Substitutions in a minibinder against a Streptomyces condensation domain-containing protein

A histidine at the end of a helix, able both to stack against side chains and to form hydrogen bonds, stood out in this largely hydrophobic site. The target was a condensation domain-containing protein from Streptomyces sp. NRRL S-118, possibly just one domain of it. Nothing was measured at the bench: all structures and effects here came from a structure prediction model.

Target sequence: PAEESSGGPAEVSGRVGLTPIQEWFFSEHTVAPDHYGMSAQVELAPDTDTALLERALGAVVAHHDALRMRYTRDGGTWLQEYGDADAGGQRLTVRDLSALADDERDAALHEAALAAQRSLDLASGTVVKGVFFRLGPSRLPRLFLAVHHLVM

Starting binder, 63 residues: RKIRVYFDKGSSPEFQRFAKRITILIPVLLESGEDDFDSLTDEEVEEYYNEYTDDDFEIEYLN

Predicted complex (target, then binder):
Amino acid sequence: PAEESSGGPAEVSGRVGLTPIQEWFFSEHTVAPDHYGMSAQVELAPDTDTALLERALGAVVAHHDALRMRYTRDGGTWLQEYGDADAGGQRLTVRDLSALADDERDAALHEAALAAQRSLDLASGTVVKGVFFRLGPSRLPRLFLAVHHLVM
Amino acid sequence: RKIRVYFDKGSSPEFQRFAKRITILIPVLLESGEDDFDSLTDEEVEEYYNEYTDDDFEIEYLN
Repeated sequence: PAEESSGGPAEVSGRVGLTPIQEWFFSEHTVAPDHYGMSAQVELAPDTDTALLERALGAVVAHHDALRMRYTRDGGTWLQEYGDADAGGQRLTVRDLSALADDERDAALHEAALAAQRSLDLASGTVVKGVFFRLGPSRLPRLFLAVHHLVM
Repeated sequence: RKIRVYFDKGSSPEFQRFAKRITILIPVLLESGEDDFDSLTDEEVEEYYNEYTDDDFEIEYLN
């Protein structure tokens, strides 16, 4: 970014210039840009320690600068800045769906995944969100991850 | 055993490349036995990425 070159305001503010692709994104998505995410799910071991899982997710965020960004609108311009280490609030939610019948469990998983994706929030820096689903004794638990399009 | 990963049906090749590093690093870290994730260096994280190949994953698409 422009401020990186000479010790200007960027070193104080943590501001990072937008790439041309990011500028294109904001020019195309002028209404409710927060919810444009992509998602994946990963099967995890039945005995996964969720406190350890949250720390692992934190490490992924810490080692990928793009996942630490927040975006705010200033006048007609969008700004990208590094967020605080805990920006974006809690990154992992645990949902235990074990008590539901099989057909209800898939619907509940879908609704919770959709809610997680809708919880993305550029201004607060919530650009990645995880949900750990326990799916009963016969199915491996799953980690759902939603990641905002801007940070990939 | 293979780690099973599910992607959105509309995910682009670009997202899939990015997501393999981000969405699969979690199970890789959990399986490593490492529990001090806060102290990992970028170099150590990269080594974890390099220990696994596409053959270690079974990829399915949601819908």

The binder's first strand paired with the target strand carrying Q41 and E43, and its first helix lay across the nonpolar surface around target V60. The following loop and second helix reached that histidine, target H63, and its neighbor H64. Each trial started from the best design so far, called the parent sequence.

1. I22P replaced an isoleucine in the binder's first helix that rested against target V60 and H64. The substitution was predicted to weaken binding severely, and no reliable bound arrangement emerged. Proline lacks the backbone NH needed for helical hydrogen bonding, so it probably distorted the helix where it met the target.

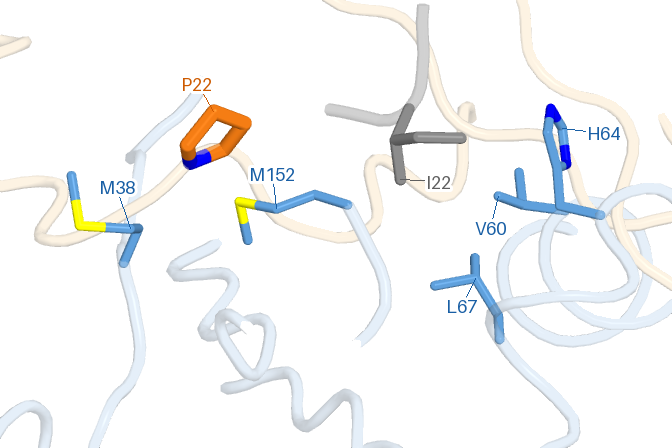
I22P laid onto the parent's pose, with the old side chain gray, the new one orange, and target M38, V60, H64, L67 and M152 blue. Dashes in these pictures mark polar contacts in a single prediction; the text goes by what most predictions agree on, which may be fewer bonds.

2. L25F enlarged a leucine on the same helix that touched target V60. Predicted binding was essentially unchanged, and the leucine stayed. The phenylalanine kept target V60 and added A59, suggesting that there was room for a ring but little to gain from one.

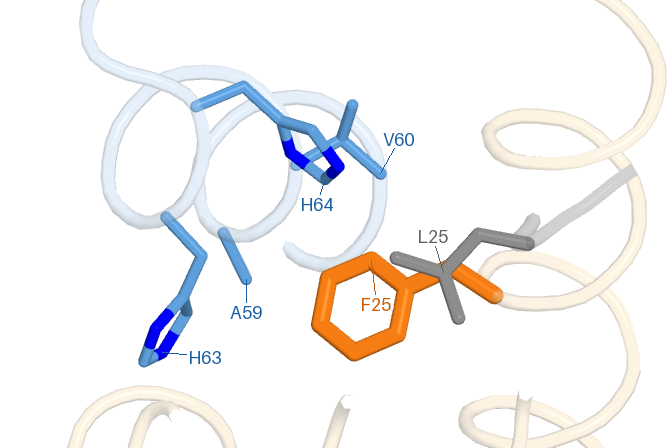
L25F beside target A59, V60, H63 and H64.

3. F18W, I26V and L62A came together. In the first helix, F18 had touched target L67 and M152, and I26 target A56, L57, V60 and L143, while L62 in the second strand met target Q41. The variant was less likely to bind, by the model. The tryptophan added target H64 and V147, but the valine reached only target L53 and the alanine had no lasting contact. Lost packing at position 26 was a plausible cause, though no substitution was isolated.

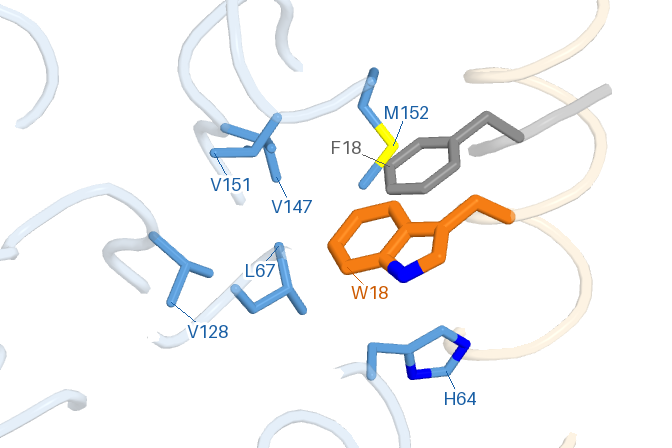
F18W among target H64, L67, V128, V147, V151 and M152.

4. L30M changed a leucine late in the first helix that sat against target L44, L52 and L53. This made no real difference to predicted binding and was not kept. Methionine held target L52 and L53 but lost L44, so a flexible nonpolar chain seemed an adequate stand-in.

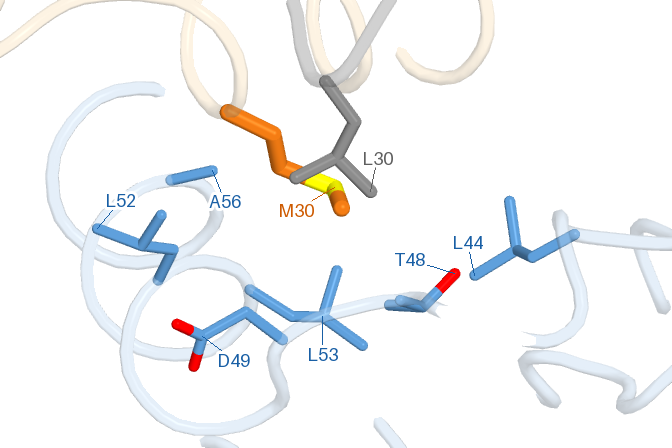
L30M with target L44, T48, D49, L52, L53 and A56.

5. F7R put a charge in the first strand, where phenylalanine had covered target A40. Predicted binding was reduced. The arginine still touched target A40, but neighboring binder Y6 lost its hydrogen bonds to target E43 and R142. A charged group probably suited this nonpolar spot poorly and unsettled the adjacent side chains.

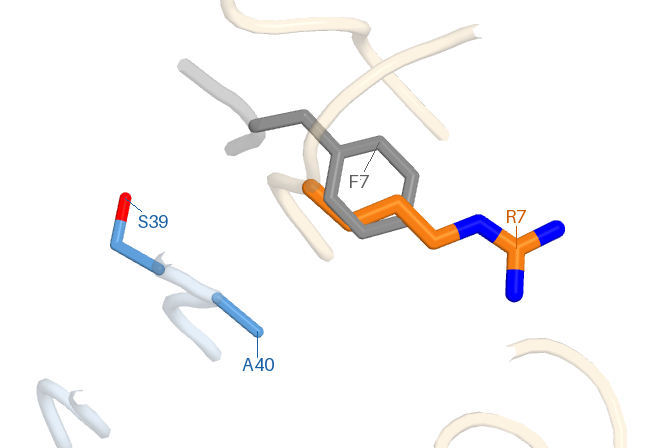
F7R next to target S39 and A40.

6. I26R replaced the isoleucine lodged among target A56, L57, V60 and L143. It was predicted to impair binding. The arginine only grazed target L44, A45 and T48, while binder L30 lost target L53 and binder F37 lost target L52. Burying an unpaired charge is costly, which likely drove the side chain out of the hydrophobic patch.

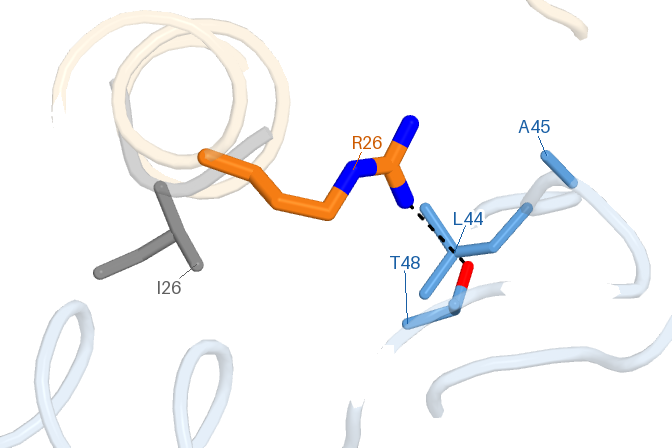
I26R near target L44, A45 and T48, with the parent binder laid onto the new pose.

7. R4N, I26P and T41L were combined. Binder R4 had shared a backbone hydrogen bond with target E43, I26 had filled the patch by target L57 and V60, and T41 in the binder's loop had brushed target H63. By the model, this variant was far less likely to bind, and it could not be placed with confidence. A proline within the helix was the likeliest culprit, although the other substitutions may have contributed.

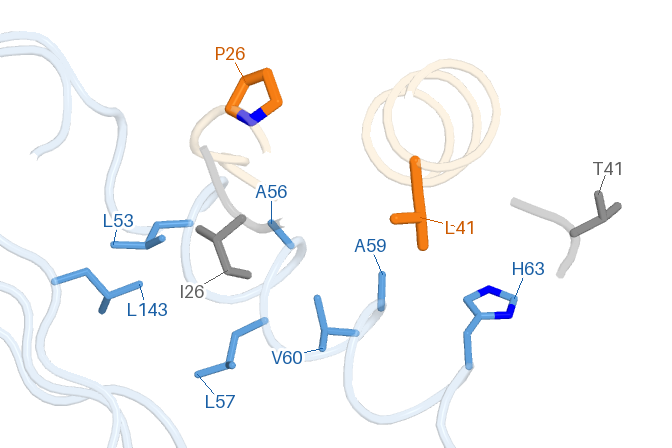
I26P and T41L laid onto the parent's pose, with target L53, A56, L57, A59, V60, H63 and L143.

8. F18L came with the loop substitutions D35F and D38Q. Binder F18 had contacted target L67 and M152, D35 had a backbone hydrogen bond to target R55, and D38 had no consistent partner. Predicted binding stayed about level, so the parent sequence stood. The leucine met target V147, neither new loop residue held on to the target, and binder F37 lost target L52 and R55. New packing elsewhere, including binder I22 against target L145, may have compensated.

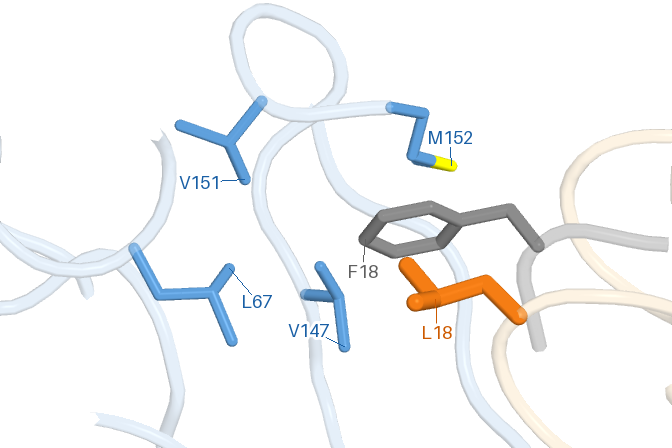
F18L with target L67, V147, V151 and M152.

9. I22K swapped the isoleucine against target V60 and H64 for lysine. Predicted binding was sharply reduced, leaving no trustworthy complex to inspect. Lysine is comfortable in helices, so the likely problem was its charge in a nonpolar part of the interface.

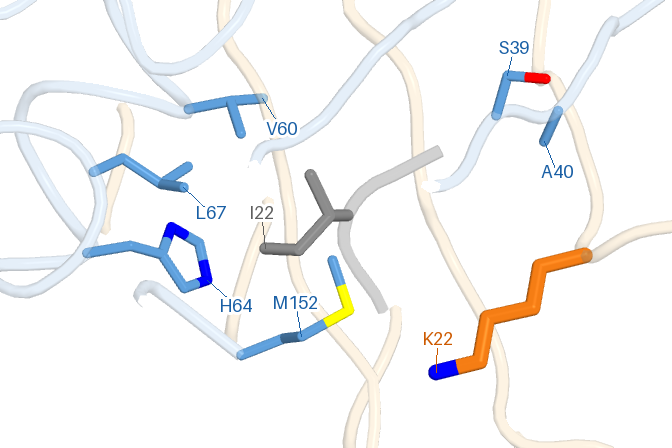
I22K laid onto the parent's pose, among target S39, A40, V60, H64, L67 and M152.

10. F15L, D36A and L40I altered the first helix and the loop. Binder F15 had lain against target M38, S39 and M152, D36 had skimmed target R55, and L40 had a backbone hydrogen bond to target H63. The set was predicted to weaken binding. The new leucine and isoleucine kept those partners, while the alanine made no stable contact. Binder F18 lost target M152, but binder E34 gained a salt bridge to target R55. These contacts did not clearly explain the decline.

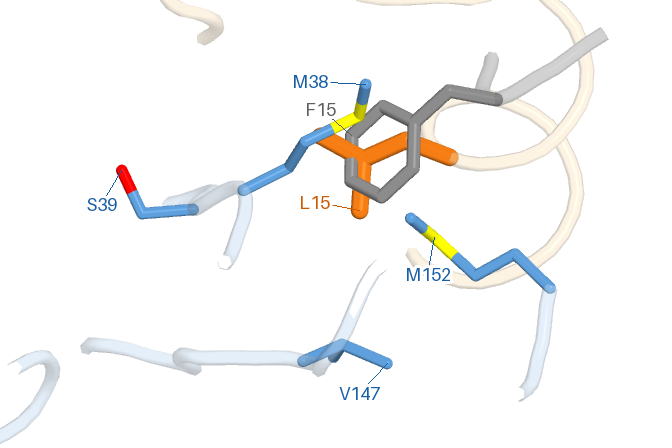
F15L beside target M38, S39, V147 and M152.

11. I22V, D35N and V45Y were tried together. Binder I22 had touched target V60 and H64, the D35 backbone had bonded to target R55, and V45 in the second helix had leaned on target H63. The model found the variant about as likely to bind as the parent sequence, which was retained. The valine kept only target V60, and the asparagine preserved the backbone bond. The tyrosine spread over target V60, H63 and H64 and hydrogen-bonded to H64, perhaps covering what the smaller valine gave up.

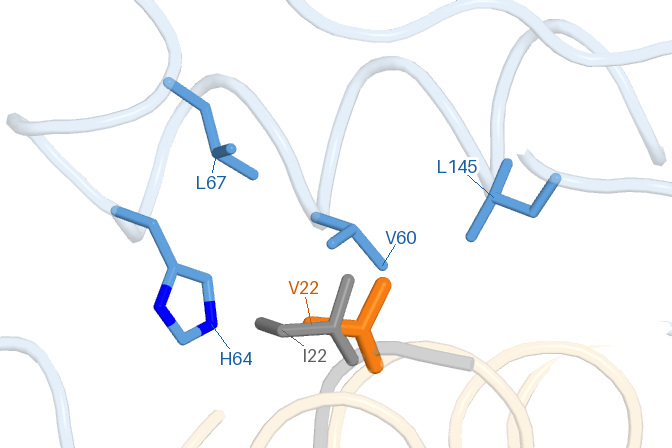
I22V with target V60, H64, L67 and L145.

12. L29I moved the branch point of a first-helix side chain that touched target A56. Predicted binding was about the same, and the substitution was dropped. Isoleucine still met target A56, although binder L40 lost its backbone bond to target H63. The exact shape of this aliphatic side chain appeared to matter little.

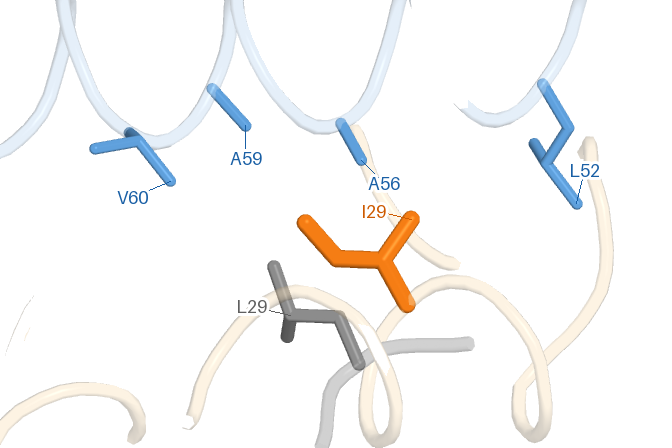
L29I near target L52, A56, A59 and V60.

13. Y6F removed the hydroxyl from a first-strand tyrosine that lay across target Q41, E43 and R142, hydrogen-bonding to the latter two. It was predicted to strengthen binding, and the variant became the parent sequence. Phenylalanine kept the packing and the backbone pairing with target Q41 without the side-chain bonds. Elsewhere, binder R21 gained a hydrogen bond to target H64, and binder F15 reached target V147. The ring seemed to matter more than the hydroxyl, but the local contacts did not explain the gain.

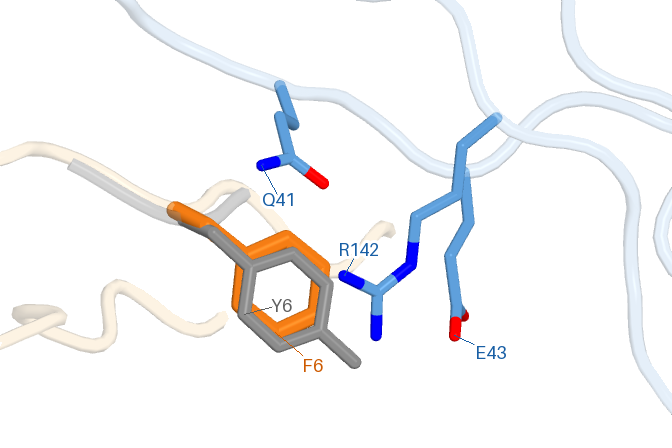
Y6F against target Q41, E43 and R142.

14. R4K, T23S and D35G were made in this new background. Binder R4 had backbone pairing and a salt bridge with target E43, close to the like charge of target R142. T23 in the first helix had touched target A40, V42 and L145, and the D35 backbone had bonded to target R55. Together they were predicted to impair binding. Lysine kept the pairing without the salt bridge, serine touched only target V42, and glycine lost the loop's bond. Thinner packing, weaker charge pairing or a looser loop could each have been responsible.

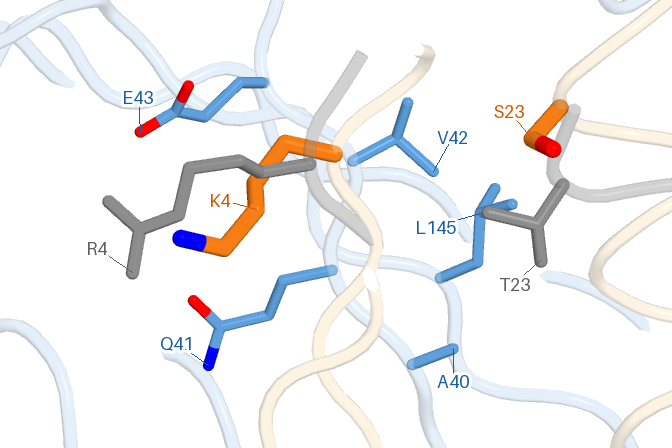
R4K and T23S with target A40, Q41, V42, E43 and L145.

15. I3L and P27N accompanied the reversion F6Y. Binder I3 had only brushed target V42 and E43, F6 had covered target Q41, E43 and R142, and P27 in the first helix had touched target V42 and L44. Predicted binding was improved, and all three were carried forward. The tyrosine regained its bonds to target E43 and R142, while neither L3 nor N27 made lasting contact. Binder F15, F18 and L30 gained target A40, V147 and T48, respectively, though binder I26 lost target L143 and binder T23 lost target L145. Removing the proline may have let the helix settle better, but that substitution was never tested alone.

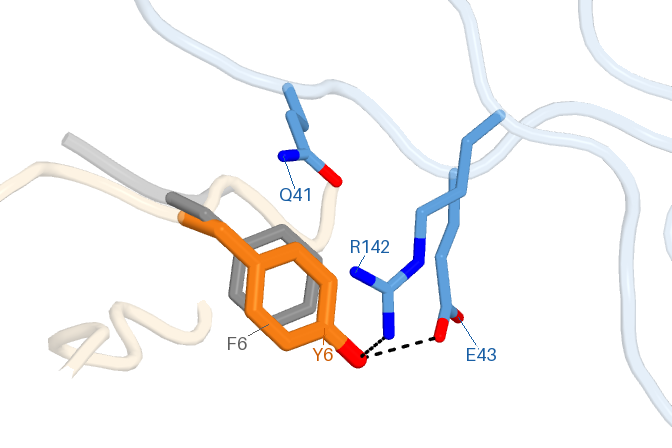
F6Y against target Q41, E43 and R142.

16. Y6F returned, now with E34P and D42P. Binder Y6 had hydrogen-bonded to target E43 and R142, E34 in the loop had grazed target L52, and D42 had bonded to target H63. Predicted binding was effectively unchanged, so none was adopted. The phenylalanine lost those bonds and its packing against target E43, P34 settled against target L52, and P42 only skimmed target H63. The prolines were probably tolerated because they fell in a loop and at the start of a helix.

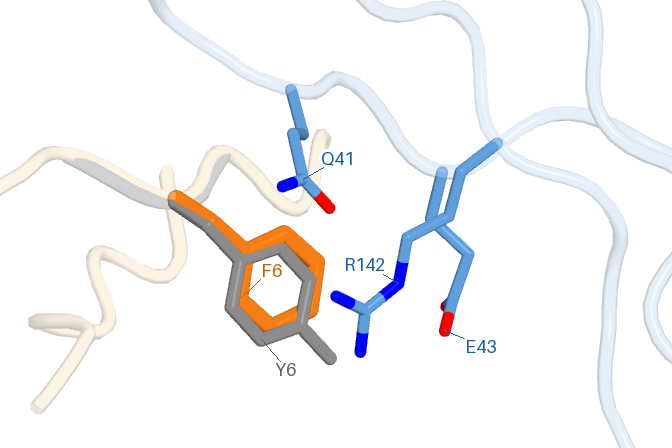
Y6F with target Q41, E43 and R142.

17. V5A, L29F and G33Y changed the strand, helix and loop. Binder V5 had lightly touched target A40 and Q41, L29 had rested on target A56, and G33 had no regular contact. The model rated the variant less likely to bind. The alanine and tyrosine made only glancing contacts. The phenylalanine spread over target R55, A56 and A59, while binder F37 lost target L52, R55 and A56, suggesting that the two rings competed for one surface.

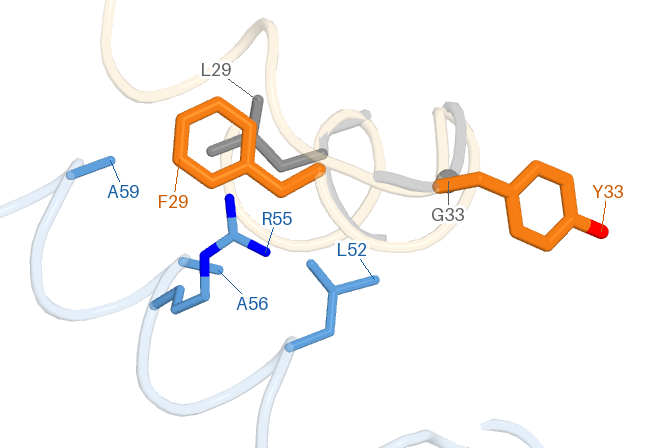
L29F and G33Y beside target L52, R55, A56 and A59.

18. I22F enlarged an isoleucine that, in this parent sequence, touched only target V60. There was no appreciable change in predicted binding, and isoleucine was retained. The ring reached target L57, V60, V128 and L145, while binder Y49 lost its packing against target H64. The pocket apparently accepted a larger nonpolar group without rewarding it.

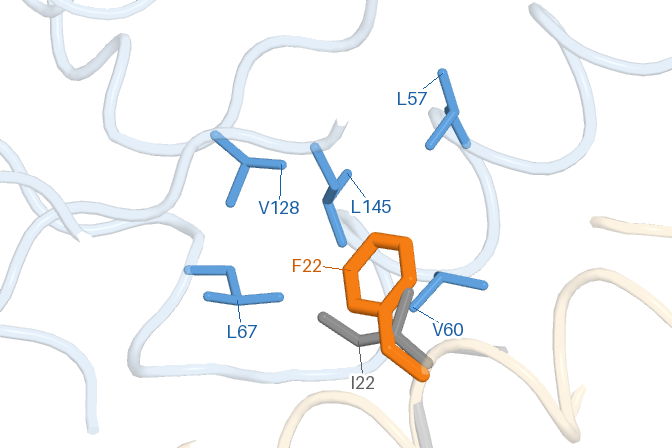
I22F among target L57, V60, L67, V128 and L145.

19. F37Y added a hydroxyl to the loop phenylalanine lying on target L52, R55, A56 and A59. The variant was about equally likely to bind, by the model, and was not kept. The tyrosine contacted target R55, G58 and A59, and binder D8 lost its hydrogen bond to target S39. The ring seemed able to shift along the target helix at little cost.

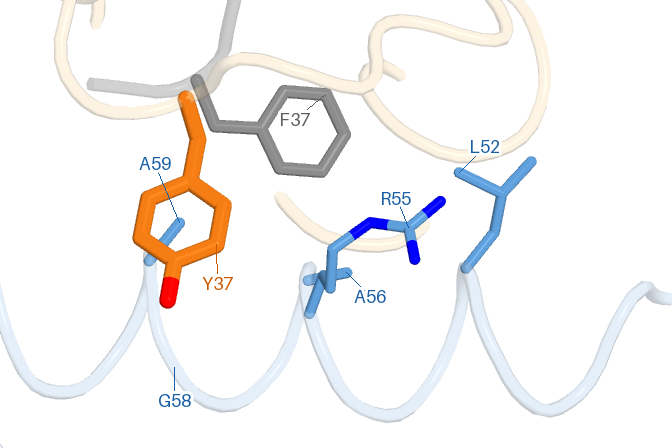
F37Y with target L52, R55, A56, G58 and A59.

The best design came from trial 15 and was far more likely to bind than the starting binder, by the model. Because position 6 had returned to tyrosine, it differed from the start only by I3L and P27N.

Final sequence: RKLRVYFDKGSSPEFQRFAKRITILINVLLESGEDDFDSLTDEEVEEYYNEYTDDDFEIEYLN

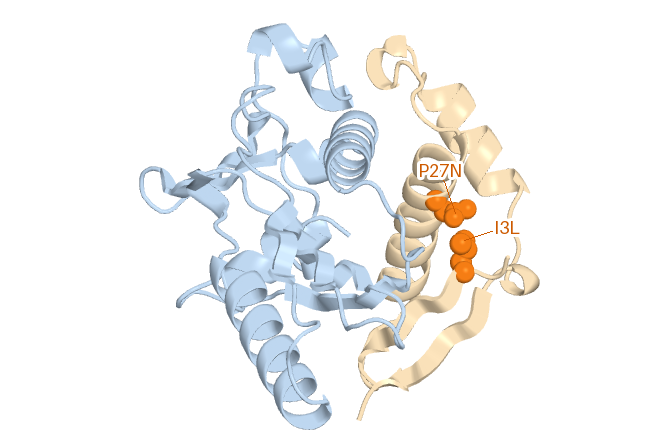
The whole final complex, with the target pale blue, the binder pale orange and the side chains that differ from the start as orange spheres.

Against this target, the predictions favored a regular helix with a nonpolar face, flanked by a paired strand. Binder position 22 needed a hydrophobic side chain against target V60, with isoleucine, phenylalanine and, in combination, valine all accepted. Position 26 did best as isoleucine, against target L57 and V60. Binder F15 and F18 covered the region around target V147, and leucine or methionine at position 30 met target L52 and L53. Along the strand, the favored designs paired the backbones of positions 4 and 6 with target E43 and Q41, and carried aromatic rings at 6 and 7. An aromatic residue at 37 lay on the target helix, while binder L40, D42, V45 and Y49 surrounded target H63 and H64 with packing and hydrogen bonds.

The predictions disfavored positive charge at binder positions 7, 22 and 26, and designs with a proline added inside the first helix. Larger rings at 22 or 25 added contacts without improving predicted binding, and bulk near binder F37 appeared to risk displacing it. Combinations that trimmed binder F15, T23 or I26 also reduced predicted binding, so those side chains looked best left at full size, even though their separate effects were not established.